Our target is a TIGR04076 family protein from a Candidatus Heimdallarchaeota archaeon, or possibly one domain of it. The site is a surface made mostly of strands and loops, and the binder is a nanobody.

Target sequence: MDDYKMTKIKVAVNEIKGKCDNGMEVGDHFIIHDGKISIPDGKSICIWTLNGMLPMFPFLLEKKALPKDHWVTEATTYTCPSRKVVFSYTYIDE

Starting nanobody: QVQLVESGGGSVQAGGSLRLSCAASGRTSSIFIMAWFRQAPGKERENVAVIDLFDGDTYYAESVKGRFTISRDNAKNTVYLQMNSLKPEDTAVYYCAAVRGYILYPTDERYYDYWGQGTQVTVSS

Modelled complex:
């Protein structure tokens, strides 16, 4: 029975202002899905970024359960604590 | 600033194959996402396939999964759509689209800034 799909979101570096202290580069990404984070082989996530994003992940993944006008439904980016790295969210429909 | 040119369209009988090409020129360094859309007569334009040019990740409409393959040749700034097992329902004008950076919904045509003029694909029974 495949009557439900889990939301999958690619979280990717879209822009870097200057140089990221932890070596993030444009195009670096990870996937959030099924209550998990998946990272491409040989890549790392900046822990300062992850710490700031984690509270949002359940809401991004369960967007359909939120009120239509909820501020989370309009979230498109996350800027890291250093203000140098901008991540974009991309919803991947299966 | 970015021009997209599709080629490879034409007529084929059901069950046949075609390969579409989309060559990008101009300031392409920040183009992260390219996609194919199609519009059949009397229908709204719909997403067919998406490719992330950084990591090669791909995405397909359910109606074409297993039959169509999107791929890239970064050296030529070109993406391809290999269409196998074609059906009359695949008859449409196929459009190549591109956008700078990452976007929230890659299947939503409203996010794409650059479009080709389209190439006709006709599949006869």
């Amino acid at each position: 029975m495949d009557d439900y799909k889990m939301t999958k979101i690619k979280v990717a570096v879209n822009e870097i202002k200057g140089k990221c202290d932890n070596g993030m580069e444009v195009g670096d990404h990870f996937i959030i899905h099924d209550g998990k984070i998946s990272i491409p082989d040989g890549k790392s996530i900046c822990i300062w970024t992850l710490n700031g994003m984690l509270p949002m992940f359940p809401f991004l993944l369960e967007k359909k359960a939120l009120p239509k006008d909820h501020w989370v439904t309009e979230a498109t980016t996350y800027t890291c604590p250093s203000r140098k790295v901008v991540f974009s969210y991309t919803y991947i429909d299966e | 600033q970015v021009q997209l040119v599709e080629s490879g369209g034409g007529s084929v009988q059901a069950g046949g194959s075609l390969r579409l090409s989309c060559a990008a020129s101009g300031r392409t360094s920040s183009i992260f996402i390219m996609a194919w859309f199609r519009q059949a007569p009397g229908k709204e334009r719909e997403n067919v396939a998406v490719i992330d040019l950084f990591d090669g990740d791909t995405y397909y409409a359910e109606s074409v999964k297993g039959r169509f393959t999107i791929s890239r040749d970064n050296a030529k700034n070109t993406v391809y759509l290999q269409m196998n097992s074609l059906k009359p329902e695949d008859t449409a004008v196929y459009y190549c689209a591109a956008v700078r950076g990452y976007i929230l919904y890659p299947t939503d045509e409203r996010y794409y800034d650059y479009w080709g003029q389209g190439t006709q694909v006709t599949v006869s029974s």

Numbering runs sequentially along each chain, with no antibody scheme. The site takes in target strand residues around Lys10 to Asn14 and Ser88 to Tyr91, neighbouring loops, and the helical Lys63. Every structure and binding effect here is a computed prediction, never a measurement. We compare each variant with the parent sequence, meaning the best design so far.

## Variant 1: position 102

We begin in the nanobody's CDR3, with phenylalanine in place of Tyr102, and computed binding goes down. The substitution removes only a hydroxyl. Neither design can be placed reliably on the target, so we have no contacts to explain the drop.

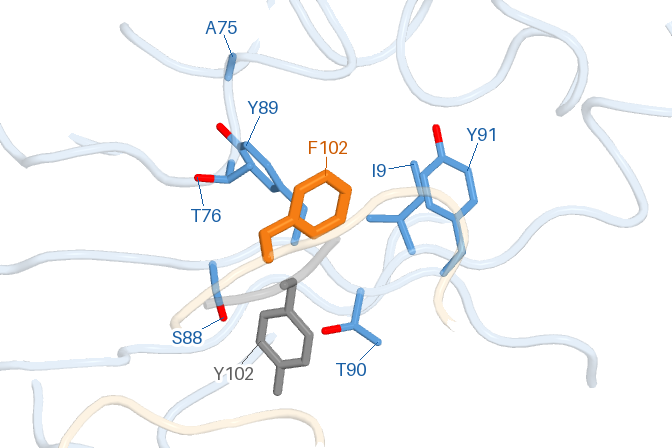
Phenylalanine (orange) in place of Tyr102 (gray), with the old binder laid onto the new pose and target residues including Thr76, Tyr89 and Tyr91 in blue. The close-ups each come from a single predicted structure, whose polar contacts are dashed; a bond that most other predictions lack is treated as absent in the text.

## Variant 2: position 105

Asparagine in place of Tyr105, also in CDR3, is predicted to impair binding. A broad ring gives way to a small amide, but with both poses uncertain, we cannot say what is lost.

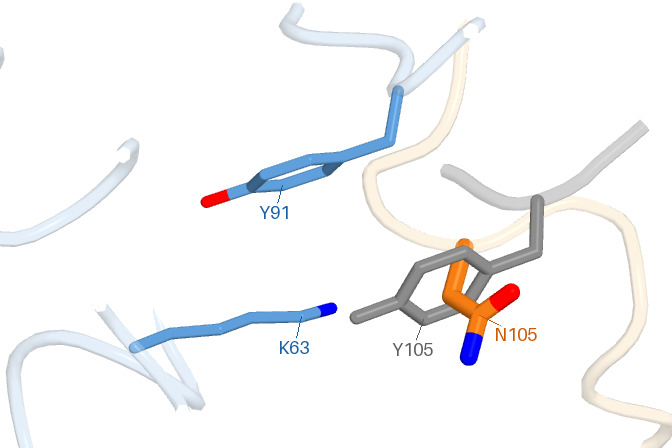
Asparagine in place of Tyr105, with target Lys63 and Tyr91.

## Variant 3: position 99

With alanine in place of Val99, at the base of CDR3, computed binding goes up. Ala99 has no consistent contact with the target, yet the nanobody now adopts a pose we can interpret. Perhaps the smaller side chain lets the loop settle differently. This becomes the parent sequence.

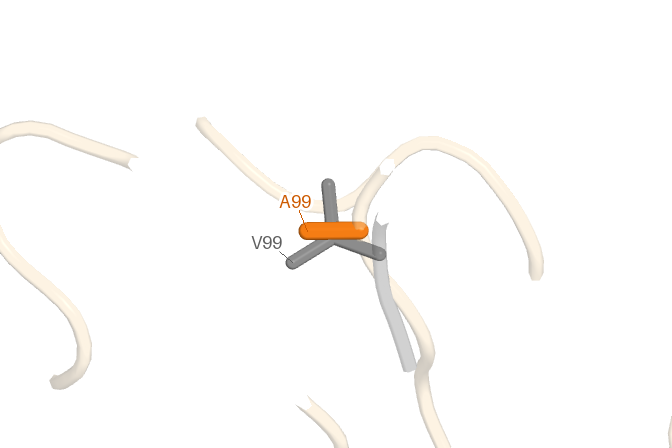
Alanine in place of Val99, with no target residue near enough to draw.

## Variant 4: position 102

Asparagine in place of Tyr102 makes a far poorer predicted binder. In the parent, the tyrosine lies against target Ala12, Val13, Asn14 and Gly27, and its backbone hydrogen-bonds to Asn14. The variant has no dependable pose, probably because a short amide cannot cover that surface.

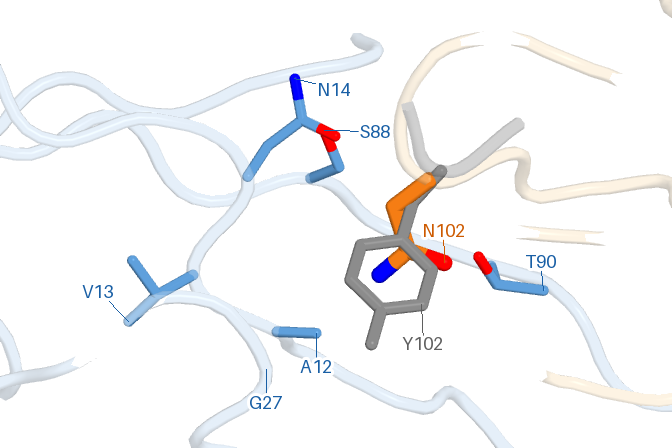
Asparagine in place of Tyr102, laid onto the parent's pose, with target Ala12, Val13, Asn14 and Gly27.

## Variant 5: position 59

In CDR2, histidine in place of Tyr59 is predicted to be harmless. The tyrosine rests on target Asp93, while the histidine keeps no regular contact, so that packing seems dispensable. With nothing gained, the parent stays.

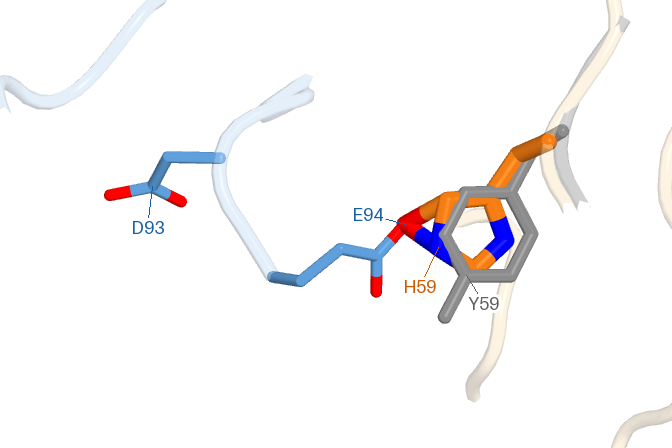
Histidine in place of Tyr59, with target Asp93 and Glu94.

## Variant 6: position 102

Computed binding goes down with tryptophan in place of Tyr102. The pose becomes uncertain, and with it the packing along target Ala12 to Asn14. An aromatic ring alone is evidently insufficient, and this one may be too bulky.

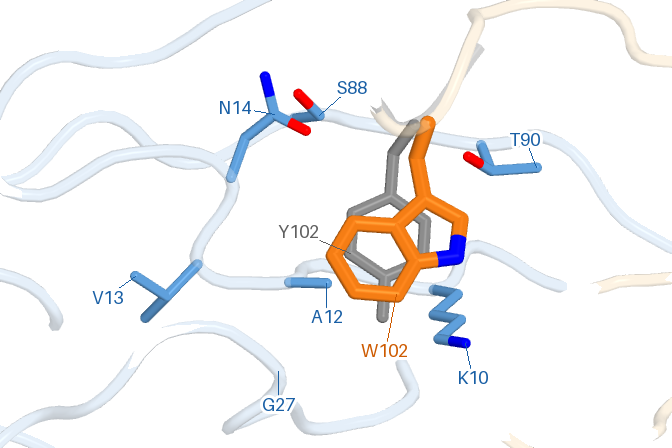
Tryptophan in place of Tyr102, with target Ala12, Val13, Asn14 and Gly27.

## Variant 7: position 102

Isoleucine in place of Tyr102 is predicted to be very harmful. Again the contacts around target Asn14 give way to an unresolved pose. Both non-aromatic replacements cause large drops, and both aromatic ones lesser drops, although phenylalanine comes from an earlier parent. I infer that a flat ring matters here, with tyrosine's size and hydroxyl fitting best.

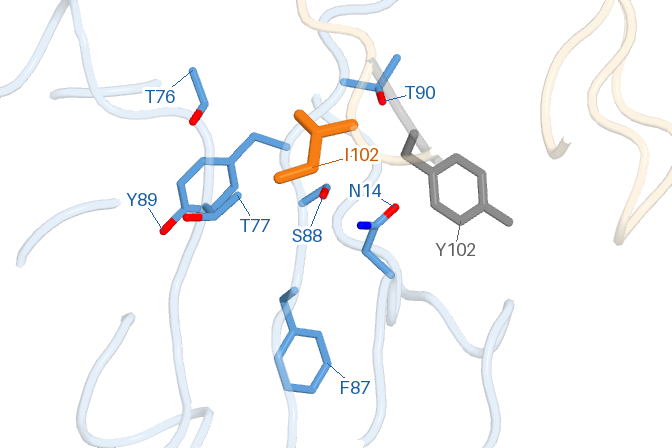
Isoleucine in place of Tyr102, laid onto the parent's pose, with target Asn14, Ser88 and Thr90.

## Variant 8: position 106

With glycine in place of Pro106 in CDR3, computed binding goes down sharply. Proline sits against target Thr90, whereas the variant finds no clear placement. Glycine removes the side chain and loosens the backbone, and either could be responsible.

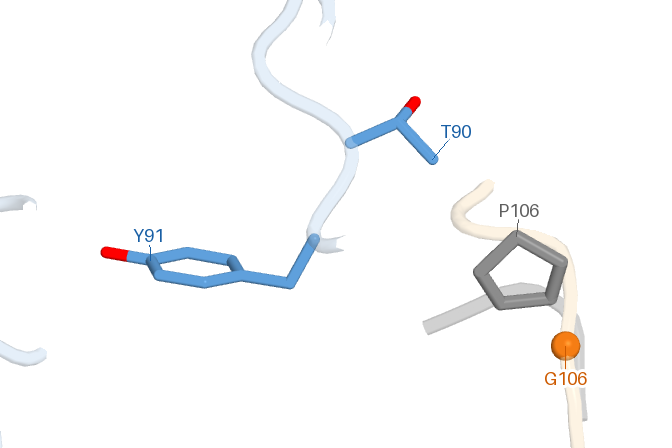
Glycine in place of Pro106, laid onto the parent's pose, with target Thr90 and Tyr91.

## Variant 9: position 59

Lysine in place of Tyr59 is predicted to impair binding severely. We might expect a positive charge to suit the tyrosine's neighbour, target Asp93, but no reliable pose emerges. Histidine gives up that contact at no cost, so the trouble probably lies with lysine itself, perhaps its charge so near target Lys10.

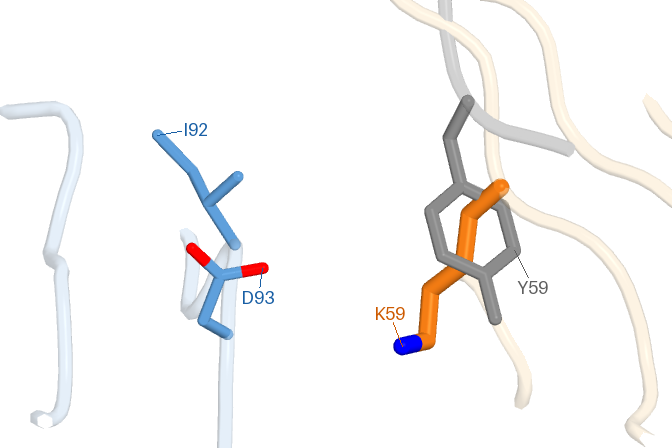
Lysine in place of Tyr59, with target Ile92 and Asp93.

## Variant 10: position 52

Leucine in place of Asp52, in CDR2, gives a much poorer predicted binder. The aspartate forms a salt bridge with target Lys10. Leucine is similar in shape but uncharged, and the pose loses definition, which suggests that this charge pairing helps anchor the nanobody.

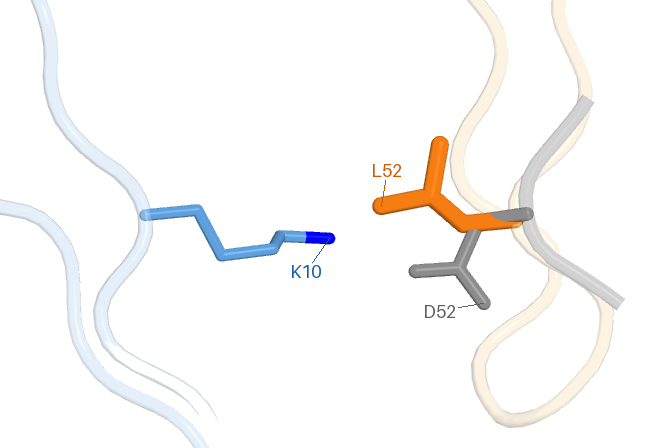
Leucine in place of Asp52, with target Lys10.

## Variant 11: position 101

Computed binding goes down steeply with histidine in place of Gly101. This CDR3 glycine only grazes target Asn14, and the variant cannot be positioned with confidence. There may be no room for a ring, or the loop may need a backbone shape that favors glycine.

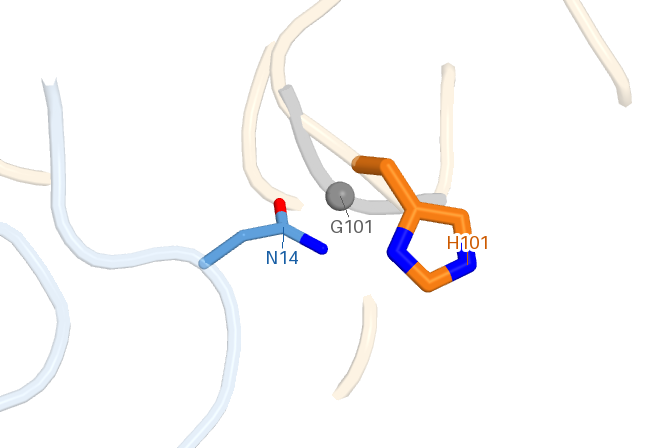
Histidine in place of Gly101, laid onto the parent's pose, with target Asn14.

## Variant 12: position 104

Asparagine in place of Leu104, in CDR3, leaves computed binding about level. Leucine packs against target Tyr89 and Tyr91. Asparagine packs against Thr76 and Tyr91, and hydrogen-bonds to the backbones of Thr76 and Tyr89. Both keep a main-chain hydrogen bond with Tyr91, so polar contacts apparently can stand in for some hydrophobic ones. Meanwhile, the binder's Tyr59 shifts from target Asp93 to Ile92. We keep leucine.

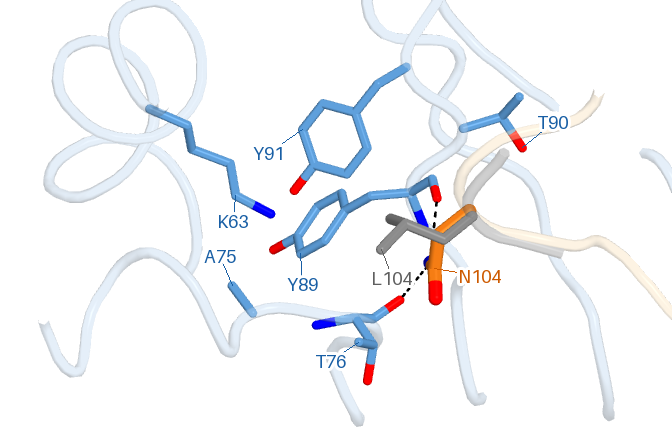
Asparagine in place of Leu104, with target Thr76, Tyr89 and Tyr91.

## Variant 13: position 57

Glutamate in place of Asp57, in CDR2, is predicted to be neutral. Either acid makes a salt bridge with target Lys10, whose flexible side chain can presumably accommodate the extra length. The binder's Tyr59 loses touch with target Asp93, again without apparent cost. The parent is unchanged.

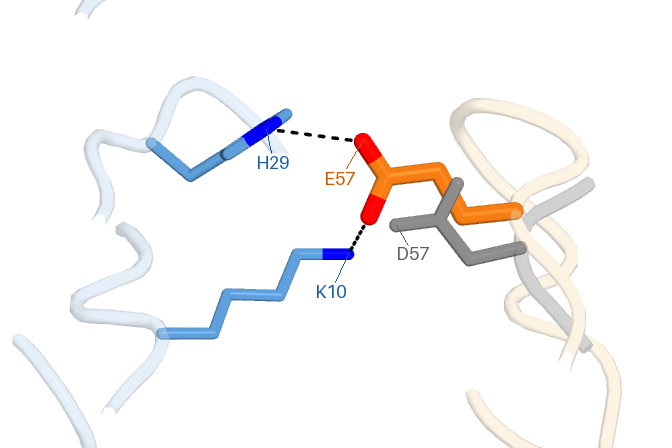
Glutamate in place of Asp57, with target Lys10 and His29.

## Variant 14: positions 54 and 107

Threonine in place of Phe54, together with tryptophan in place of Thr107, is predicted to improve binding. In CDR2, the phenylalanine covers target Val26 and Gly27, while threonine just brushes Gly27. In CDR3, the old threonine hardly reaches target Asp93, while tryptophan lays its large ring against Tyr91.

Other binder residues adjust. Tyr59 moves from target Asp93 to Ile92, Tyr102 trades Gly27 for Ser88, and Tyr105 gains packing with Lys63. Since the substitutions arrive together, we cannot credit either alone. Both go into the new parent sequence.

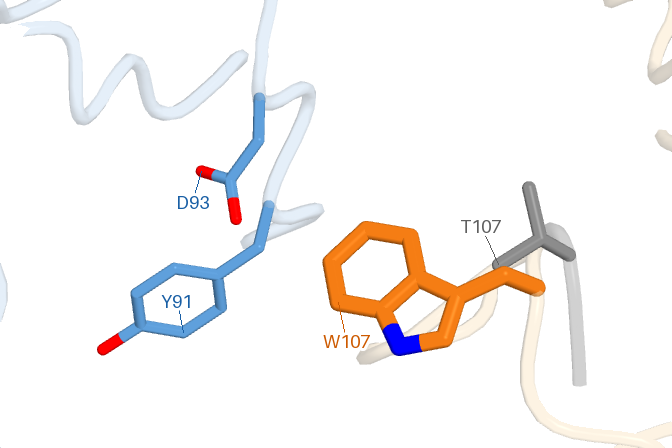
Tryptophan in place of Thr107, with target Tyr91 and Asp93.

## Variant 15: position 106

On this parent, glycine in place of Pro106 is once more predicted to be very harmful. The proline still contacts target Thr90, and without it the pose is again uncertain. The substitutions at 54 and 107 do not compensate.

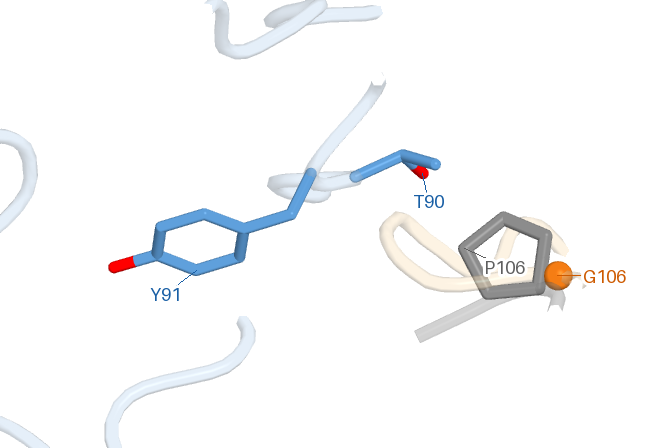
Glycine in place of Pro106, laid onto the updated parent's pose, with target Thr90 and Tyr91.

## Variant 16: position 106

Leucine in place of Pro106 makes a far better predicted binder. It keeps the contact with target Thr90, reaches Ile92, and adds a main-chain hydrogen bond with Tyr91. Next door, the binder's Trp107 leaves Tyr91 and hydrogen-bonds to the backbones of Ile92 and Glu94, while Tyr105 gains packing with Glu94.

Why might this work? Proline lacks a backbone NH, so replacing it could help CDR3 pair with the target strand. But glycine has that NH too, so the likely benefit is a free backbone amide combined with a hydrophobic side chain. We carry leucine forward.

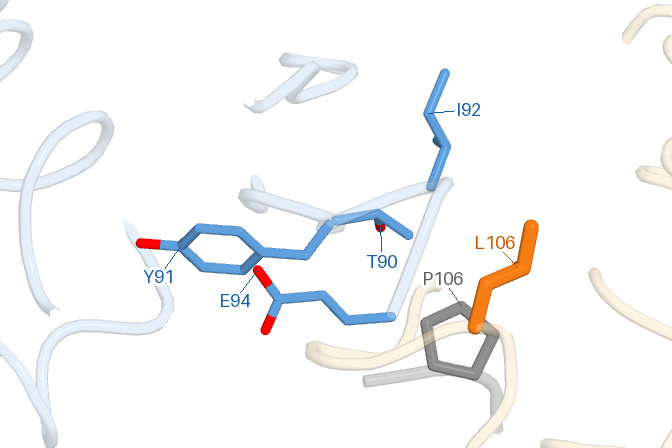
Leucine in place of Pro106, with target Thr90, Tyr91, Ile92 and Glu94.

## What this target wants

The best design carries Thr54, Ala99, Leu106 and Trp107. It is a far better predicted binder than the start, with a modelled interface of moderate confidence.

Final sequence: QVQLVESGGGSVQAGGSLRLSCAASGRTSSIFIMAWFRQAPGKERENVAVIDLTDGDTYYAESVKGRFTISRDNAKNTVYLQMNSLKPEDTAVYYCAAARGYILYLWDERYYDYWGQGTQVTVSS

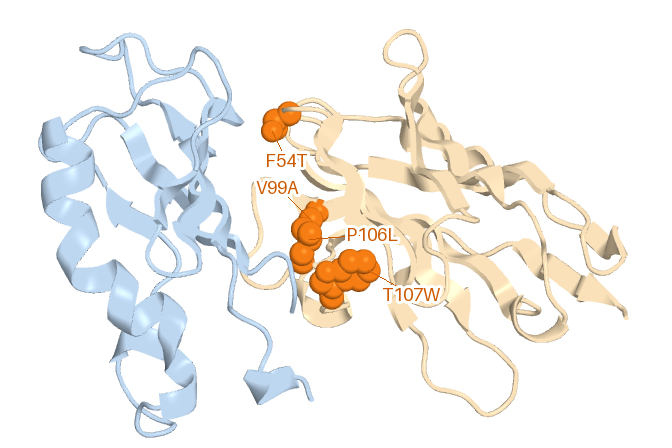
The whole final complex, with the target pale blue, the binder pale orange, and side chains that differ from the start as orange spheres.

The predictions favor a CDR3 whose residues 103 to 107 hydrogen-bond along target Thr90 to Glu94, largely through the backbone. They favor a hydrophobic side chain with a free NH at 106, and tyrosine at 102 to cover target Ala12 to Asn14. Tyr105 is worth keeping, as it now hydrogen-bonds to target Lys63 and packs against Tyr91 and Glu94. Trp107 lies on target Asp93 and Glu94, though its benefit is tested only alongside Thr54. Positions 99 and 101 do best small, while 104 accepts leucine or asparagine.

In CDR2, the predictions favor acids around target Lys10, which pairs with the binder's Asp52, Asp55 and Asp57, with glutamate also tolerated at 57. Tyr59 hydrogen-bonds to that same lysine, and in CDR1, Phe32 rests on target Asn14 and Val26, an untested contact. The substitutions they disfavor are leucine at 52, lysine at 59, histidine at 101, asparagine at 105, glycine at 106, and every replacement tried for Tyr102.